# Design review: a minibinder for a bacterial Rrf2 family regulator

The target was a bacterial Rrf2 family transcriptional regulator.

Target sequence: MKLSTKGKYGLIAMTDLGKSYIRDNEEYIPLGSIANNRNISEAYLERLIAKLKRAGFVKTQRGALGGYCLAVSPNNITVSELLAILEGPLDVCGCGDNKSESCDTFDSCVSRVIGDEIAEKIREVIDHMTLDDLIKKQEVLEKRRNDGE

Starting binder: SEELFREILELLGEIMSRESFARMIAEAGRELPPEAAALVRRIGAEVLARSEFRRVSPAEKKALKQQVFPLADRAYRENGEAVGDFFAEFAAAD

Folding the sequences together gives this model.
Amino acid sequence: MKLSTKGKYGLIAMTDLGKSYIRDNEEYIPLGSIANNRNISEAYLERLIAKLKRAGFVKTQRGALGGYCLAVSPNNITVSELLAILEGPLDVCGCGDNKSESCDTFDSCVSRVIGDEIAEKIREVIDHMTLDDLIKKQEVLEKRRNDGE
Amino acid sequence: SEELFREILELLGEIMSRESFARMIAEAGRELPPEAAALVRRIGAEVLARSEFRRVSPAEKKALKQQVFPLADRAYRENGEAVGDFFAEFAAAD
Repeated sequence: MKLSTKGKYGLIAMTDLGKSYIRDNEEYIPLGSIANNRNISEAYLERLIAKLKRAGFVKTQRGALGGYCLAVSPNNITVSELLAILEGPLDVCGCGDNKSESCDTFDSCVSRVIGDEIAEKIREVIDHMTLDDLIKKQEVLEKRRNDGE
Repeated sequence: SEELFREILELLGEIMSRESFARMIAEAGRELPPEAAALVRRIGAEVLARSEFRRVSPAEKKALKQQVFPLADRAYRENGEAVGDFFAEFAAAD
């Protein structure tokens, strides 16, 4: 499985909001700082975050000191939930969810069997991985980079 | 408009590798409404044939991305979410 650009930047934005949530006593931050630091369109990032806000994971505050903050603690948000919103249903083989429209031999396809097994293993991992886990893993990687790795 | 698509695609041709650009054109039929997909394929083929796809410095790439981002947002407003997101996503890719 390869994350799309929206999955990648949606997760990056959520880890940035999660770091602010933990470190800055749930302070709101503007998306412009995230977009500039990550060199992506703020309008595009805002549209990604809007999906997560509609799902209840992000809250906003208007005004000069407003911005975006997590609505739920990072340890209560699974990667599975985030990717479902950002990527939609997991699709390893590219056959889609509607088997009859994409392949006449869908039920007996060997590639479909392998794809389903891989998808199930991926679901098992991401169902138990939290945004807090991602933040901690990212911090370890950043420390290695700063230490010359 | 056709002018907007051309401006975006020419800038993307300066940001992206030849391989990635060709892949973008190939994905247009799956990702975009028919009229938008046709424009991307036609103009994209012209850009693919004419562009050098030389590597640019990180600073040059950042500057080019800053030119693309407002155009992609305009494409969103004028042509819809699918078109705007298509361009923004390819502009954001490394």

Every structure and binding outcome here was predicted by computation, and none was measured.

## 1. K62Q + K65L + A93E

Lys62 and Lys65, on the binder's fourth helix, rested against target Asn39, while Ala93 in the binder's tail grazed target Thr5. Swapped into the parent, the substitutions impaired predicted binding. No reliable pose emerged, and the loss could not be assigned to any one change.

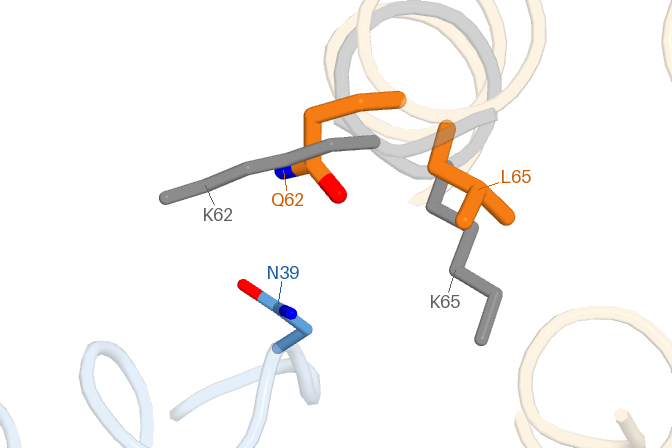
K62Q and K65L beside target Asn39, with old side chains gray, new ones orange and target residues blue. Only one of the repeated predictions is pictured each time, with dashes for its possible hydrogen bonds; the text goes by what most predictions agree on, which may be fewer bonds.

## 2. G84V + E89D + A93G

On the binder's fifth helix, Gly84 brushed target Arg47, and Glu89 touched target Thr5 and hydrogen-bonded to target Tyr44. Binder Ala93 was peripheral. Against the parent, this candidate lost on predicted affinity. Its placement was uncertain, but the shorter aspartate may have fallen short of Tyr44.

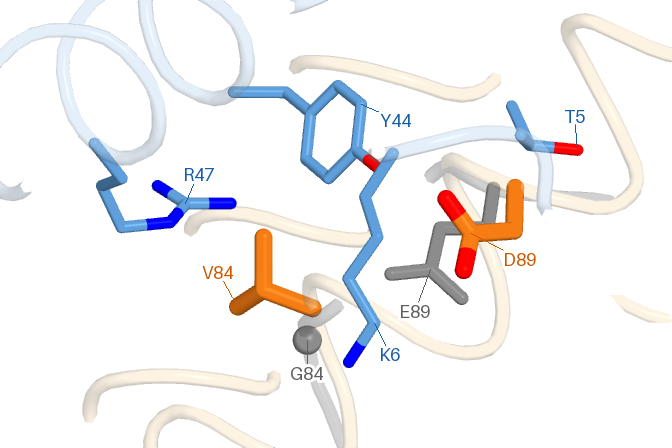
E89D and G84V laid onto the parent's pose, with target Thr5, Lys6, Tyr44 and Arg47.

## 3. K62R + Y76F + G84V

Binder Lys62 lay against target Asn39, and binder Tyr76 against target Arg47, which binder Gly84 only just reached. The computed result was weaker binding. Two substitutions altered the surroundings of the same arginine, but there was no dependable complex to show whether that mattered.

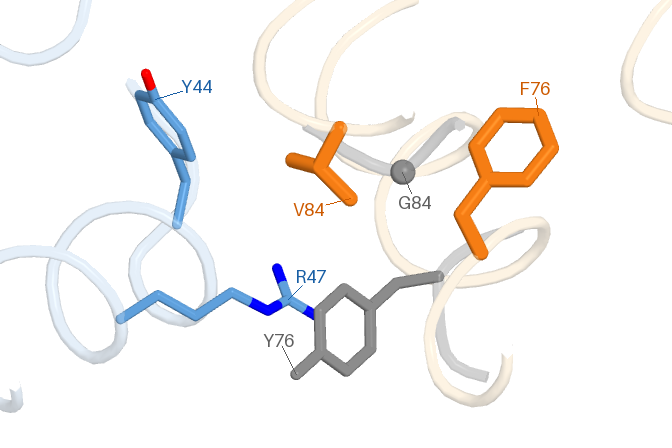
G84V and Y76F with target Tyr44 and Arg47.

## 4. F69M + E81R + D85N

Binder Phe69 covered the target loop of Asn39, Ile40 and Ser41. Binder Glu81 had no lasting partner, whereas Asp85 touched target Tyr44 and formed a salt bridge with target Arg47. The candidate was predicted to be less able to bind, and its pose was unresolved. Removing two acids and adding a positive charge probably suited Arg47 poorly.

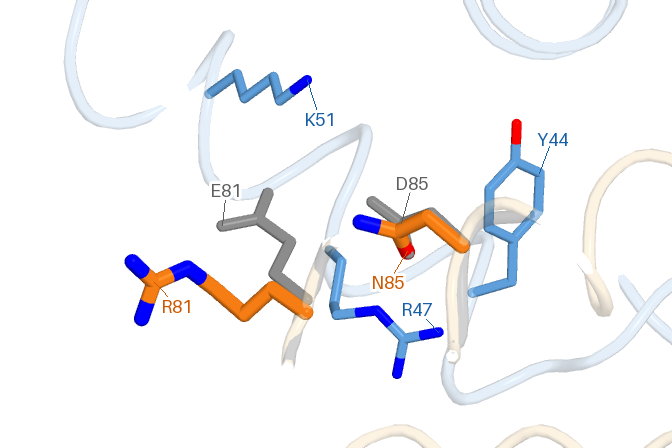
D85N and E81R laid onto the parent's pose, with target Tyr44, Arg47 and Lys51.

## 5. Y76F

This substitution removed only the hydroxyl of binder Tyr76, the residue leaning on target Arg47. Introduced into the parent, it reduced predicted binding. The hydroxyl may have helped in this particular setting, though no trustworthy contacts were available to explain how.

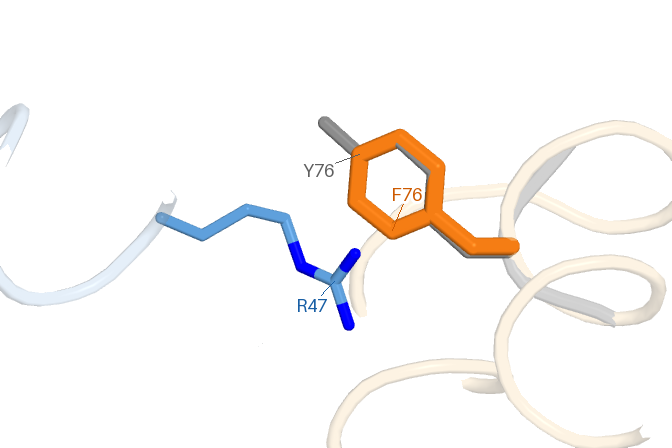
Y76F laid onto the parent's pose, with target Arg47.

## 6. E81F + E89L + D94Q

Three binder acids were replaced: the unengaged Glu81, Glu89 against target Thr5 and Tyr44, and the terminal Asp94, which skimmed target Lys8. The candidate trailed the parent on predicted affinity and had no settled pose. Leucine could not hydrogen-bond to Tyr44, and losing negative charge near a basic surface may also have hurt.

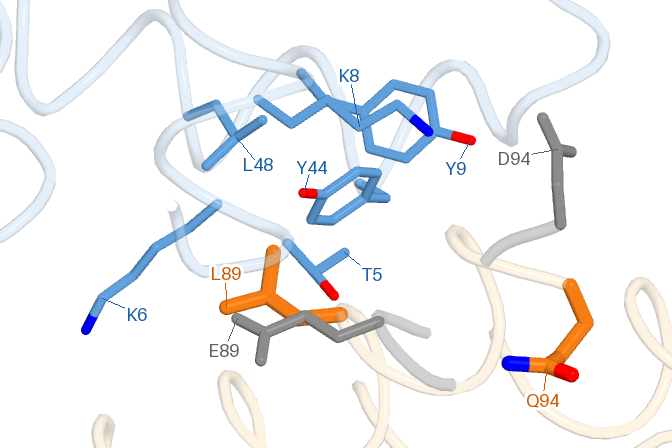
E89L and D94Q with target Thr5, Lys6, Lys8, Tyr9, Tyr44 and Leu48.

## 7. Y76W + E89W + A92N

Binder Tyr76 contacted target Arg47, and binder Glu89 met target Thr5 and Tyr44. Binder Ala92 touched target Ile40 and hydrogen-bonded through its backbone to target Tyr9. Binding was computed to be weaker. The new geometry was unclear, though two tryptophans may have crowded the surface around Tyr44 and Arg47.

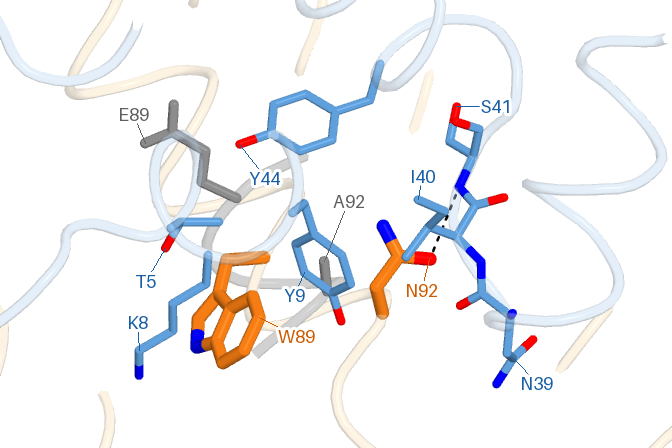
E89W and A92N with target residues including Thr5, Tyr9, Ile40 and Tyr44.

## 8. K65G

Glycine removed the side chain of binder Lys65, which had lain against target Asn39. The change was expected to leave the binder less able to bind, and it gave no convincing pose. This parent may have relied on the lysine to hold the target loop or to steady its own helix.

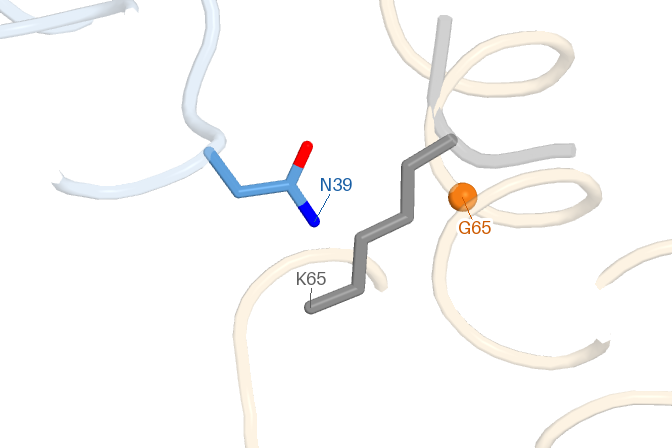
K65G beside target Asn39.

## 9. D94N

Binder Asp94, in glancing contact with target Lys8, became a neutral amide. Placed in the parent, the substitution left predicted binding essentially unchanged and was not kept. Asn94 found no consistent partner, suggesting that this side-chain charge contributed little.

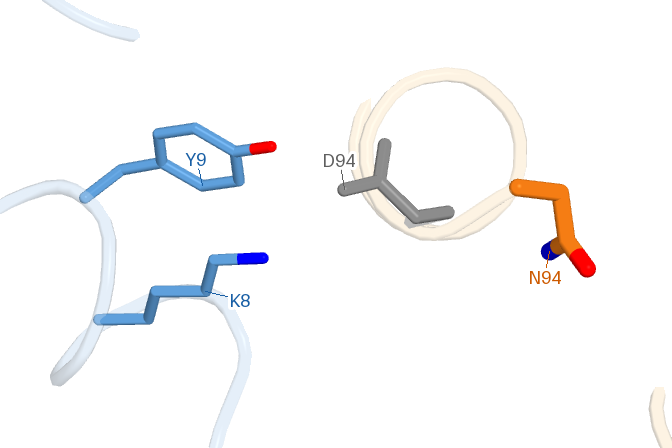
D94N with target Lys8 and Tyr9.

## 10. Y76D + E81L + D85Y

Binder Tyr76 and Asp85 engaged target Arg47, by packing and a salt bridge respectively, while binder Glu81 made no steady contact. Against the parent, still the starting design, the candidate lost on modelled affinity. It could not be placed reliably, and giving up both interactions with the arginine was a plausible cause.

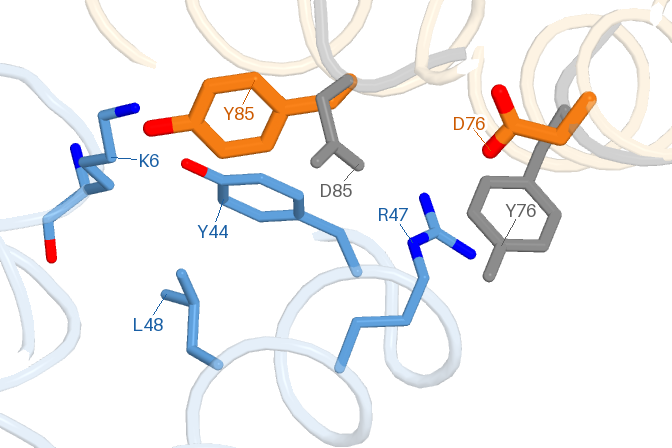
D85Y and Y76D laid onto the parent's pose, with target Lys6, Tyr44, Arg47 and Leu48.

## 11. A72I + Y76F + E81D

Binder Ala72 and Glu81 had no regular target partners, and binder Tyr76 rested on target Arg47. The computed result was tighter binding, and this candidate became the parent.

Phe76 now lay across target Ala43, Tyr44 and Arg47, Asp81 formed a salt bridge with that arginine, and Ile72 lightly touched target Ser41. Binder Asp73 gained a hydrogen bond to Ser41, while binder Lys62 loosened from target Asn39. Since Y76F alone had been harmful, the gain apparently required one or both of its companions. The shorter acid may have positioned Arg47 so that the ring could settle onto the target helix.

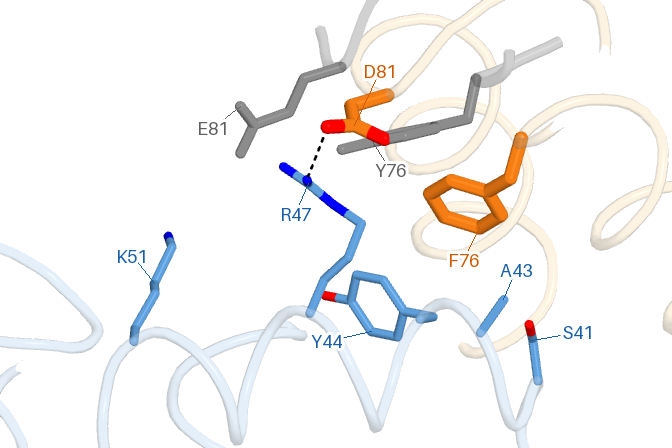
Y76F and E81D with target Ser41, Ala43, Tyr44, Arg47 and Lys51.

## 12. F69W + I72F + D85P

Binder Phe69 covered the target's Asn39–Ser41 loop, Ile72 grazed its end, and Asp85 paired with target Arg47. The candidate was predicted to be far less able to bind than the new parent, with no credible pose. Proline removed a salt-bridging charge and probably distorted the fifth helix, while the larger rings may have crowded the loop.

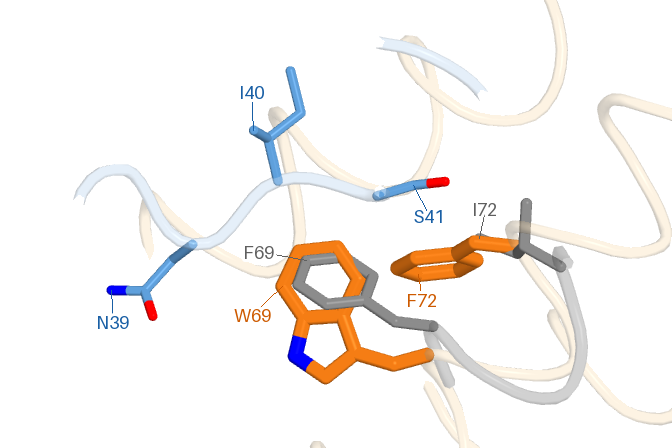
F69W and I72F with target Asn39, Ile40 and Ser41.

## 13. P70E + F76W + A88E

Binder Pro70 had no stable contact, Phe76 spanned target Ala43, Tyr44 and Arg47, and binder Ala88 sat against target Tyr44. Swapped into the parent, the substitutions severely impaired predicted binding. The complex was poorly defined, but tryptophan or glutamate may have been too large for the space beside Tyr44.

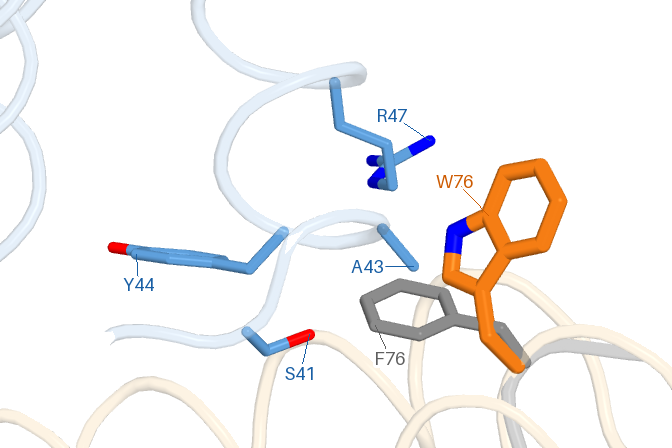
F76W laid onto the parent's pose, with target Ser41, Ala43, Tyr44 and Arg47.

## 14. F69Y + D81W + D85W

Binder Phe69 lay on the target loop, and binder Asp81 and Asp85 both formed salt bridges with target Arg47. The candidate fell far behind the parent on predicted affinity. No clear binding mode remained, most likely because bulky neutral rings could not replace the acids around the arginine.

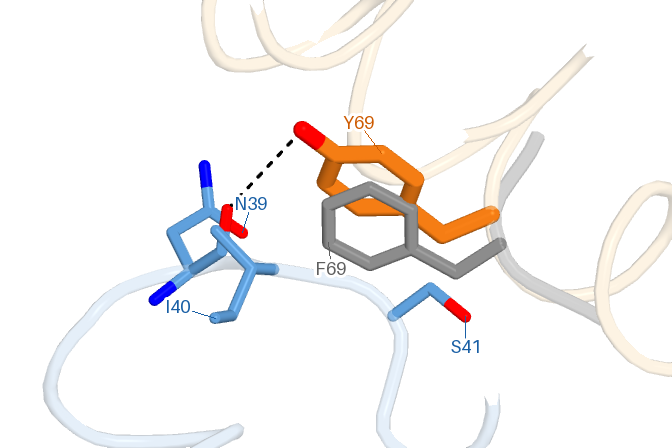
F69Y with target Asn39, Ile40 and Ser41.

## 15. K62Y + D73W + D85I

Binder Lys62 brushed target Asn39, binder Asp73 hydrogen-bonded to target Ser41, and binder Asp85 paired with target Arg47. Computed binding was much weaker, and the pose was indeterminate. Exchanging either polar anchor for a hydrophobic side chain could have accounted for the loss.

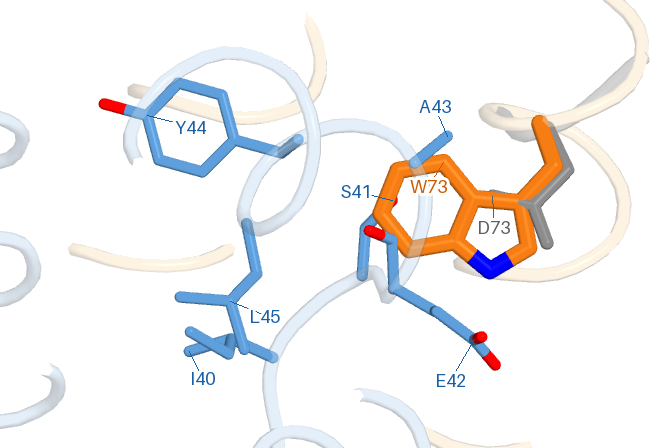
D73W laid onto the parent's pose, with target Ile40 through Leu45.

## 16. F69N

A small amide replaced the ring of binder Phe69, which had covered target Asn39, Ile40 and Ser41. The substitution was predicted to leave the binder far better able to bind, and it was carried forward.

Asn69 hydrogen-bonded to the backbone of Asn39 while staying against Ile40 and Ser41. Elsewhere on the binder, Lys62 gained a backbone hydrogen bond to Asn39, Ile72 settled onto Ser41, and Asp73 bonded to the backbone of target Glu42. Loops often expose backbone groups that a phenyl ring cannot satisfy. Asparagine probably supplied that partner while letting the helix sit closer.

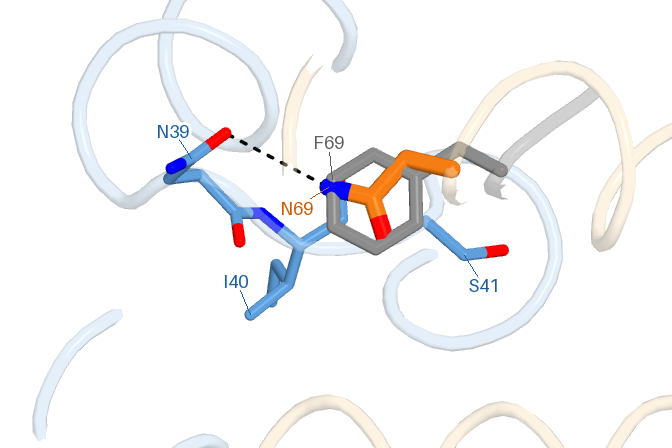
F69N with target Asn39, Ile40 and Ser41.

## 17. K65G + D81N + A92L

Binder Lys65 by now only grazed target Asn39, binder Asp81 formed a salt bridge with target Arg47, and binder Ala92 touched target Tyr9. Introduced into the parent, the substitutions boosted predicted binding and were all kept.

Leu92 reached target Thr5, Tyr9 and Ile40, while Asn81 stayed against Arg47 without the salt bridge. Binder Glu89 gained a salt bridge with target Lys6, and the backbone hydrogen bond to Asn39 passed from binder Lys62 to Lys61. Leucine's broader packing was a plausible source of the gain, although it was never tested alone. K65G, harmful earlier, may have become tolerable once Asn69 held the loop.

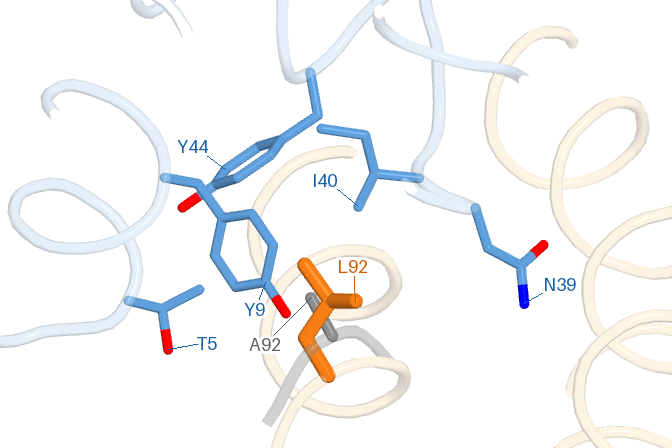
A92L with target Thr5, Tyr9, Asn39, Ile40 and Tyr44.

## The final design and what the target favored

Candidate 17 was the best overall, with far better predicted binding than the start. It differed from that design by K65G + F69N + A72I + Y76F + E81N + A92L.

Final binder: SEELFREILELLGEIMSRESFARMIAEAGRELPPEAAALVRRIGAEVLARSEFRRVSPAEKKALGQQVNPLIDRAFRENGNAVGDFFAEFALAD

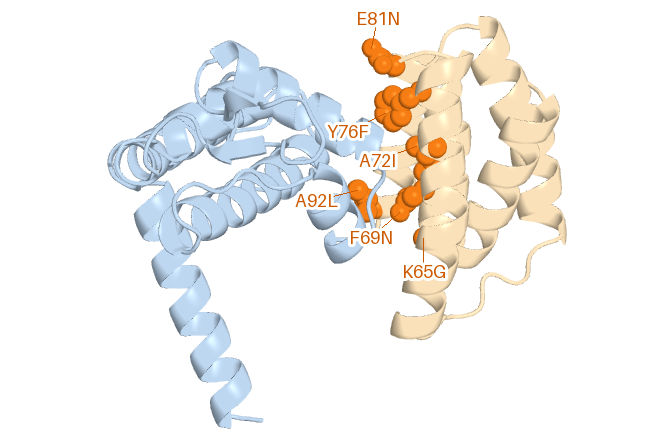
The final complex, with the target pale blue, the binder pale orange and side chains that differ from the start as orange spheres.

Along the target's Asn39–Ala43 stretch, the predictions favored short hydrogen-bonding side chains, namely binder Asn69 and Asp73, with Ile72 packed alongside. Asn69 was the only gain isolated by a single substitution.

At target Tyr44 and Arg47, they favored binder Phe76 in combination with its altered neighbors, a small Ala88, and the acids Asp85 and Glu89. Binder position 81 accommodated aspartate or asparagine. The target patch of Thr5, Tyr9 and Ile40 appeared to suit a hydrophobic leucine at binder position 92.

The predictions disfavored every candidate that replaced binder Asp73, Asp85 or Glu89, or that introduced tryptophan at the interface. Those changes always came with others, so their individual costs remained uncertain, but the pattern favored keeping these acids and avoiding larger rings.